Researcher: The target is the plasmid stabilization system protein ParE from Sphingomonadaceae: MKQLIWSPTAQADLAAVDDFLYDEDPDFADRVALSSVRSARLLLDWPFAGSPWGDGGQHKWRVKQTPYILIYRPVDDAIVILHVLHERQNWGIEP

The starting binder is a nanobody: QVQLQESGGGLVQAGGSLRLSCAASGSISYRDFRTWYRQAPGKQREWVATMLIVANIDYASSVEGRFTLSRDNAKNTVYLQMNSLKPEDTAVYYCNLIDKSAQYWGQGTQVTVSS

Co-folded model of the target and the binder:
Amino acid sequence: MKQLIWSPTAQADLAAVDDFLYDEDPDFADRVALSSVRSARLLLDWPFAGSPWGDGGQHKWRVKQTPYILIYRPVDDAIVILHVLHERQNWGIEP
Amino acid sequence: QVQLQESGGGLVQAGGSLRLSCAASGSISYRDFRTWYRQAPGKQREWVATMLIVANIDYASSVEGRFTLSRDNAKNTVYLQMNSLKPEDTAVYYCNLIDKSAQYWGQGTQVTVSS
């Protein structure tokens, strides 16, 4: 039974995305937050559905119907969400 | 700056209930990750439950079905209702808040469950 874990970095990322969206489009902000969680929960059933990213076991998974991407790592008993990034963002992070 | 105040801890017999509160002051928004952790003496801190921005909630398997998170946005307070308490639940319970800017911790509240 796999557990969904949001790293502190991923939590901060999602909070920042929400803050950016909420002032201009609160309904979309709510949809992004919900879709992020729902999209992440699908990985509990399909841990390797996301595309591999780099060589360290990280994968990319689109938040459904949004421009946001989850970076995650499947491990034995968990799906660990590492980042939430915008598809057009310069990803300064390396796998 | 945000400050967190936990309350509601205490001594209770096994099978009993407690409700912990985590109130945030200095924040104008309820849109954060609010998480409970606990730490028993001599053990590593462990995750208990998280309330995500729009009231999406996850629990550790060890507490699922017994503990319930809820939120009062007007008071910017998250509650942890703990039912069917076991001696294994004895720990200092810490509230954590992560928003866009930073991570904040409370001072902790002691929960002691006697057998």

How does it sit?

Modeller: All structures and binding effects here are computed, not measured. Numbering runs sequentially along each chain, without an antibody scheme. The binder lies across two target helices and a strand. In CDR1, R31 forms salt bridges with target D18 and D30 and rests against Y22, while F33 meets target W6, Q11 and L14. In CDR2, L52 touches target W6, I53 and V54 lie against the helices, N56 meets V37, and D58 pairs with R41. In CDR3, I98 covers target P8, Q11 and A12, and K100 pairs with D19.

Researcher: How does binding shift, if at all, with F33→I, L52→F and Q103→H?

Modeller: It shifts upward in the prediction, making this the current lead. The smaller I33 gives up target W6 but keeps Q11 and L14. F52 spans target W6, L14 and V37, where leucine reached only W6, so its ring plausibly fills that hydrophobic patch better. H103 meets target P8, and binder T35 gains a hydrogen bond to Q11, though binder I53, I98 and K100 each lose some packing. The mutations share the credit.

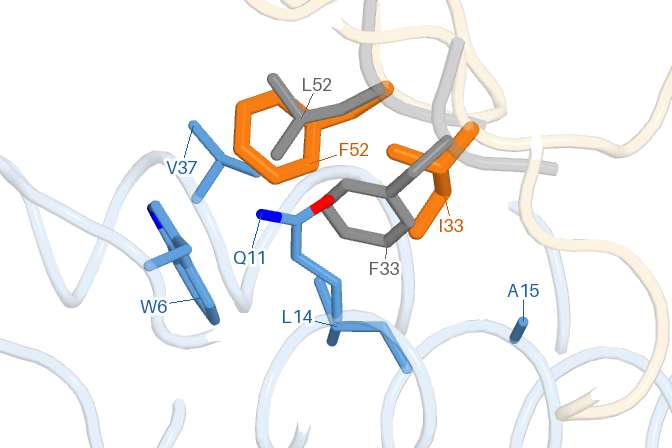
F33→I and L52→F near target W6, Q11, L14 and V37, with old side chains gray, new ones orange and target residues blue. Each close-up shows one of several predicted models, with close polar atoms joined by dashes; the text follows the consensus of the predictions, so the two can differ.

Researcher: If we make R31→W, D58→Y and S101→I, do we lose affinity?

Modeller: Yes, predicted affinity falls sharply, and no reliable pose emerges. Aromatic rings cannot replace the salt bridges from R31 to target D18 and D30, or from D58 to R41. Isoleucine also lacks the hydroxyl of S101, which hydrogen-bonds to the target's A12 backbone in the current lead. Any of these could contribute.

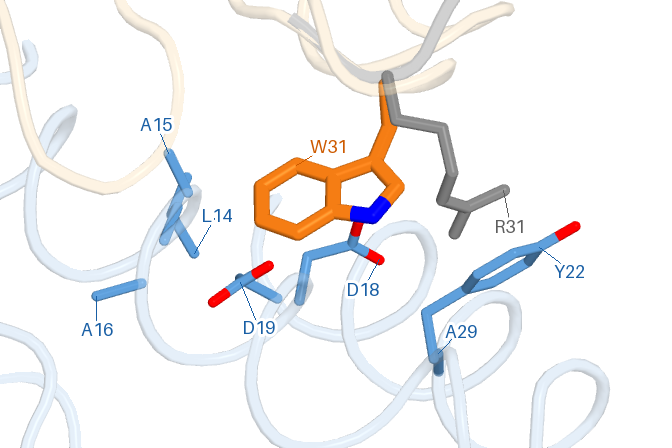
R31→W laid onto the earlier pose, near target D18, D19 and Y22.

Researcher: Would T35→A, F52→L and I57→D tighten or loosen the grip?

Modeller: Loosen it greatly, by prediction, leaving the placement uncertain. Alanine cannot make T35's hydrogen bond to target Q11, and leucine removes the ring spanning W6, L14 and V37. Binder I57 bonds to target R41 through its backbone, so an aspartate side chain need not add anything there.

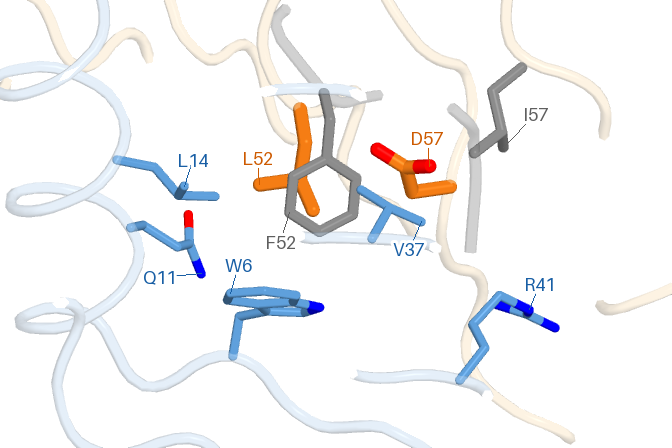
F52→L and I57→D with target W6, L14, V37 and R41.

Researcher: What do R31→K, I33→N and S101→V do to affinity?

Modeller: They lower computed affinity a great deal, with no dependable pose. Lysine keeps the charge but lacks arginine's broad guanidinium group, which may be needed to reach both target D18 and D30. Asparagine puts a polar group where I33 lay against target L14, and valine removes the hydroxyl at binder position 101.

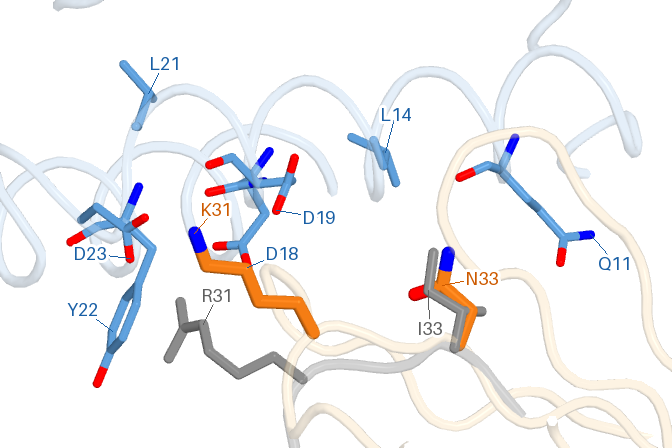
R31→K and I33→N laid onto the earlier pose, near target Q11, L14, D18 and Y22.

Researcher: Is the mutant with I53→D and Y59→F worth pursuing?

Modeller: No, it is predicted to bind far worse and has no settled pose. I53 rests against target D18, so aspartate would bring like charges together. Binder Y59 has no lasting target contact, which makes position 53 the likelier cause, although it isn't isolated.

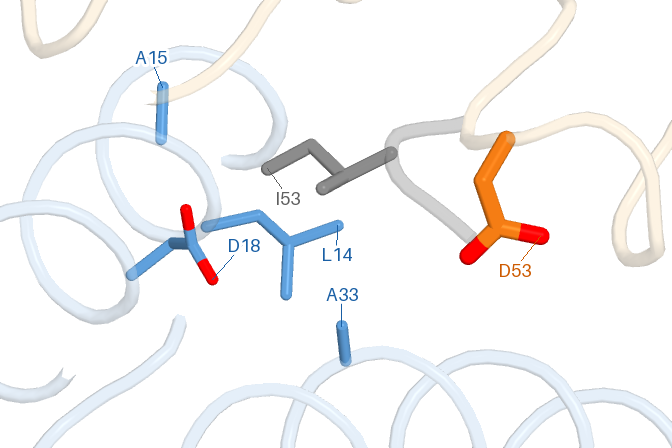
I53→D laid onto the earlier pose, near target L14, A15, D18 and A33.

Researcher: Which way does binding move with R31→N and I53→W?

Modeller: Steeply downward in the model, which cannot place this mutant with confidence. Asparagine is short and neutral, a poor substitute for arginine between target D18 and D30. Tryptophan may also be too bulky for I53's place beside D18.

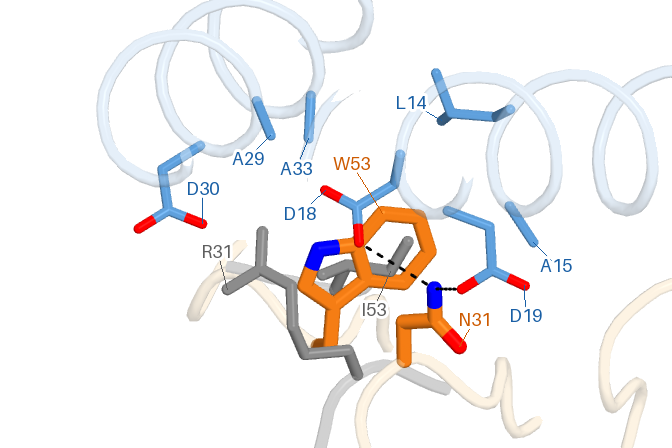
R31→N and I53→W with target A15, D18, D30 and A33.

Researcher: Do N96→H and S101→I cost us affinity?

Modeller: Yes, predicted affinity falls. In CDR3, N96 only grazes target Q11, and histidine finds no stable contact. I101 loses serine's hydrogen bond to the target's A12 backbone and gains nothing, while binder H103 leaves P8. The loop seems to sit less closely.

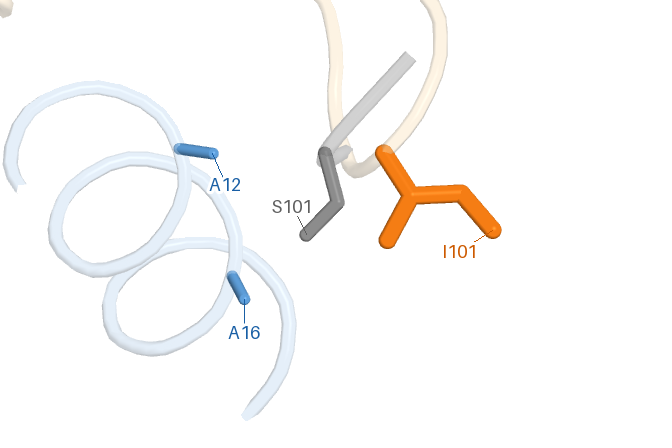
S101→I beside target A12 and A16.

Researcher: Would F52→I, N56→K and N96→S make the grip tighter or looser?

Modeller: Much looser, the prediction says, with no trustworthy pose. Isoleucine offers less surface than F52 to target W6, L14 and V37. Lysine puts a charge beside the hydrophobic V37, near the positive R41. Both look unfavorable, while serine replaces only a glancing contact with target Q11.

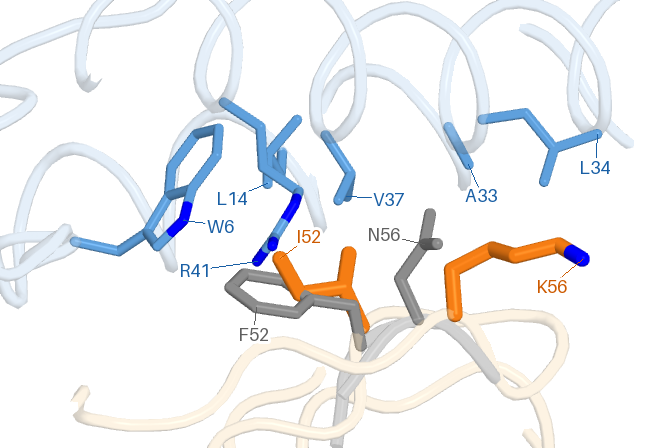
F52→I and N56→K with target W6, L14, V37 and R41.

Researcher: What happens to affinity with I33→F, D58→S and Y59→W?

Modeller: Predicted affinity drops heavily, and the pose shifts. F33 still meets target Q11 and L14, but S58 loses the R41 salt bridge, and W59 leans on that arginine instead. Binder F52 moves off target W6 and V37 toward A15, D18 and A33, and T35 loses its bond to Q11. Perhaps the rings at 33 and 52 crowd each other, but the other mutations could also cause the move.

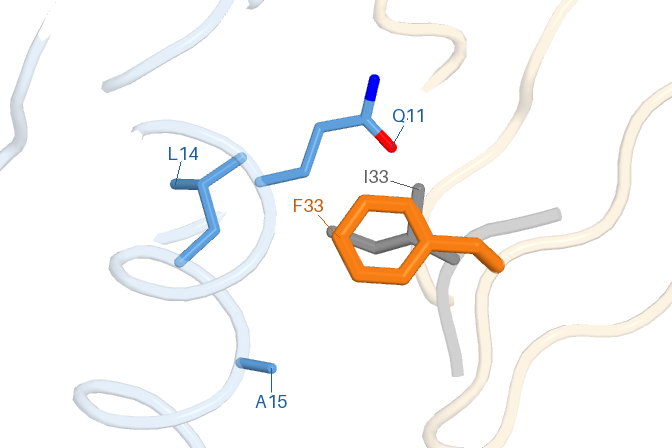
I33→F beside target Q11, L14 and A15.

Researcher: Is a mutant with N56→L, D58→S and K100→G worth taking further?

Modeller: No, it is expected to bind worse. L56 adds target L34 to the V37 contact, and binder I33 and I98 pick up A15. However, S58 gives up the R41 salt bridge, G100 only skims the helix where lysine lay against target D19, and binder H103 loses P8. The added packing apparently doesn't compensate.

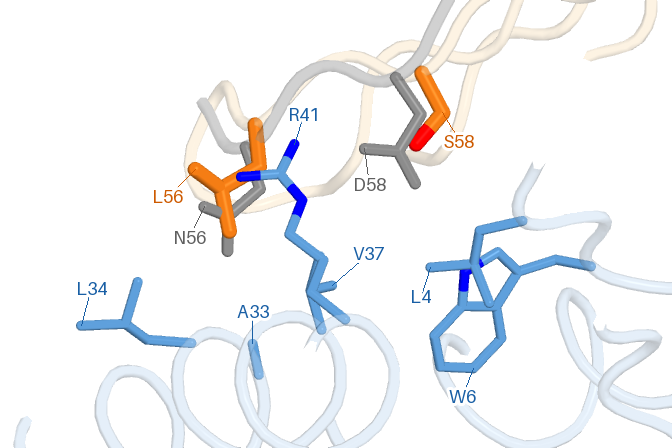
N56→L and D58→S with target L4, L34, V37 and R41.

Researcher: How does binding respond to I53→P and S101→R?

Modeller: It shifts far downward in the prediction. Proline only brushes target D18 and A33, and its constrained backbone may distort CDR2. R101 reaches target A16 but loses the hydrogen bond to A12, and binder I33 comes away from L14.

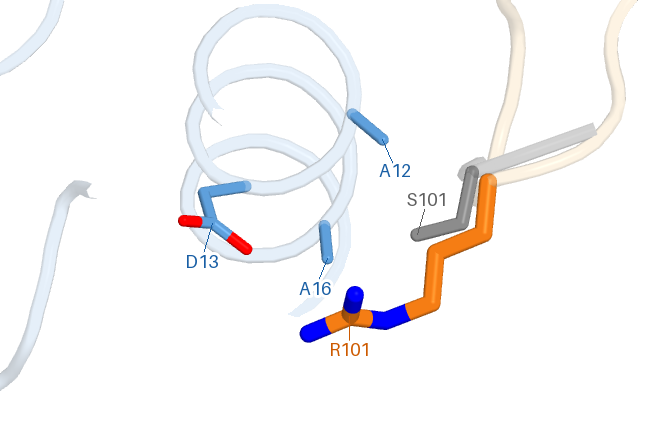
S101→R beside target A12, D13 and A16.

Researcher: If we make just N56→L and D58→S, do we lose affinity?

Modeller: Yes, a large predicted loss. Neither new residue holds a target contact, and binder I33, I98 and H103 lose L14, A12 and P8 respectively. The same pair does less harm with K100→G included, so the lysine is no clear asset in that setting. The contacts don't explain why.

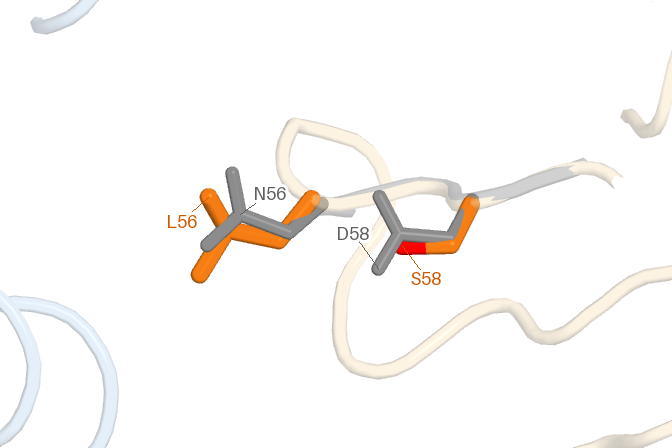
N56→L and D58→S, with the old binder laid onto the new pose and no target residue close enough to draw.

Researcher: Would N56→I and I98→V tighten or loosen the grip?

Modeller: Tighten it greatly, by prediction, so this becomes the current lead. I56 lies against both target L34 and V37, a hydrophobic surface that should suit it better than asparagine. The shorter V98 keeps target Q11 but releases A12. Binder H103 gains packing on Q11 and a hydrogen bond to the P8 backbone, while T35 loses its Q11 bond. Leucine at 56 can reach the same residues in a mutant that fares worse, so those contacts alone don't settle which mutation helps.

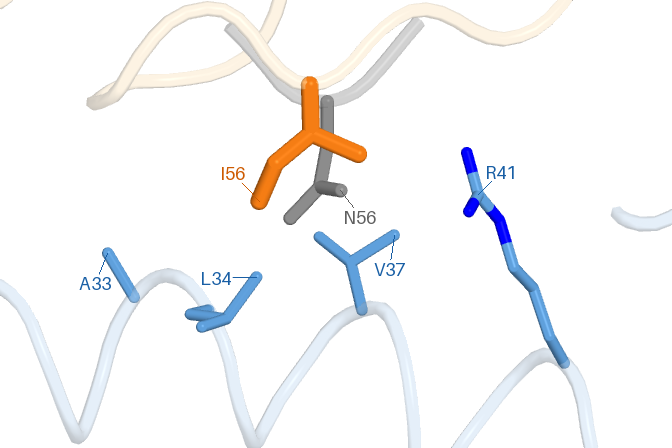
N56→I beside target A33, L34, V37 and R41.

Researcher: What do I53→R and I56→V do to affinity?

Modeller: They lower it sharply in the model, and no convincing pose remains. Arginine might pair with target D18, but I53 now sits against both D18 and A33, where a long charged chain may not fit. Valine shortens the side chain covering target L34 and V37.

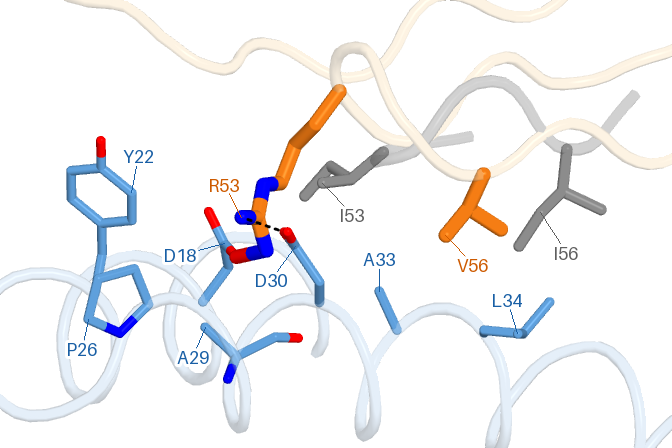
I53→R and I56→V with target D18, D30, A33 and L34.

Researcher: Is the mutant with V54→S, D58→A and S101→H worth pursuing?

Modeller: Not for binding, which is predicted to stay about the same, so the current lead stands. S54 keeps target A33 and L34 but loses D30, and binder I53 gains A15. H101 makes no lasting contact, though serine only grazes the helix in this lead. A58 gives up the salt bridge to target R41, which suggests that bridge is dispensable here, unless the other mutations offset its loss.

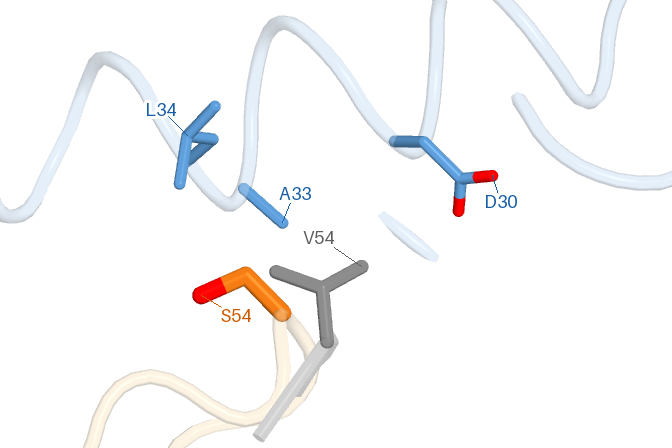
V54→S beside target D30, A33 and L34.

Researcher: How does binding shift with I57→Y and D58→E?

Modeller: Downward, according to the prediction. Y57 keeps the backbone hydrogen bond to target R41, and E58 keeps the salt bridge while adding packing against it. These contacts don't account for the decline.

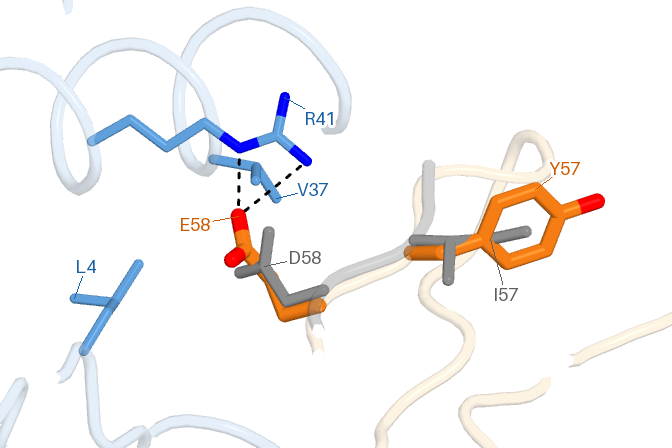
I57→Y and D58→E with target L4, V37 and R41.

Researcher: Which design is best overall?

Modeller: The one carrying F33→I, L52→F, N56→I, I98→V and Q103→H. It has a confidently modelled interface and is predicted to bind far better than the start: QVQLQESGGGLVQAGGSLRLSCAASGSISYRDIRTWYRQAPGKQREWVATMFIVAIIDYASSVEGRFTLSRDNAKNTVYLQMNSLKPEDTAVYYCNLVDKSAHYWGQGTQVTVSS

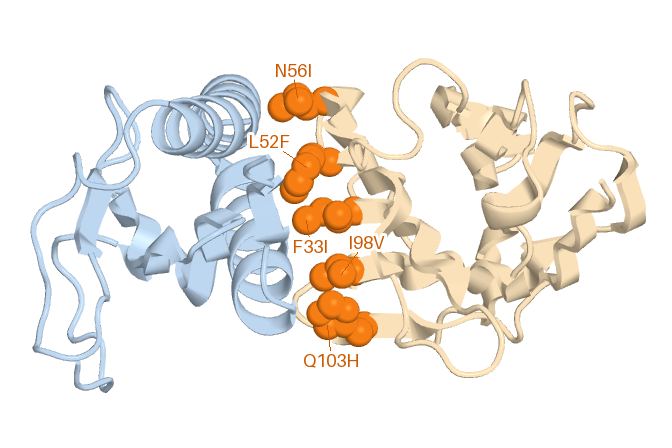
The final complex, with the target pale blue, the binder pale orange and side chains that differ from the start as orange spheres.

Researcher: What does this target want from a binder?

Modeller: The predictions favor a hydrophobic center: an aromatic F52 over target W6, L14 and V37, with branched I33 on Q11 and L14, I53 on D18 and A33, and I56 on L34 and V37. Around it, they favor R31 pairing with target D18 and D30, a compact V98 on Q11, and H103 against P8 and Q11. Binder I57 and D58 hold target R41, although positions 54, 58 and 101 tolerate one combined change.

The predictions argue against replacing R31, shrinking F52, or putting charge, bulk or proline at 53. Those mutations all come with others, so they are cautions rather than isolated effects.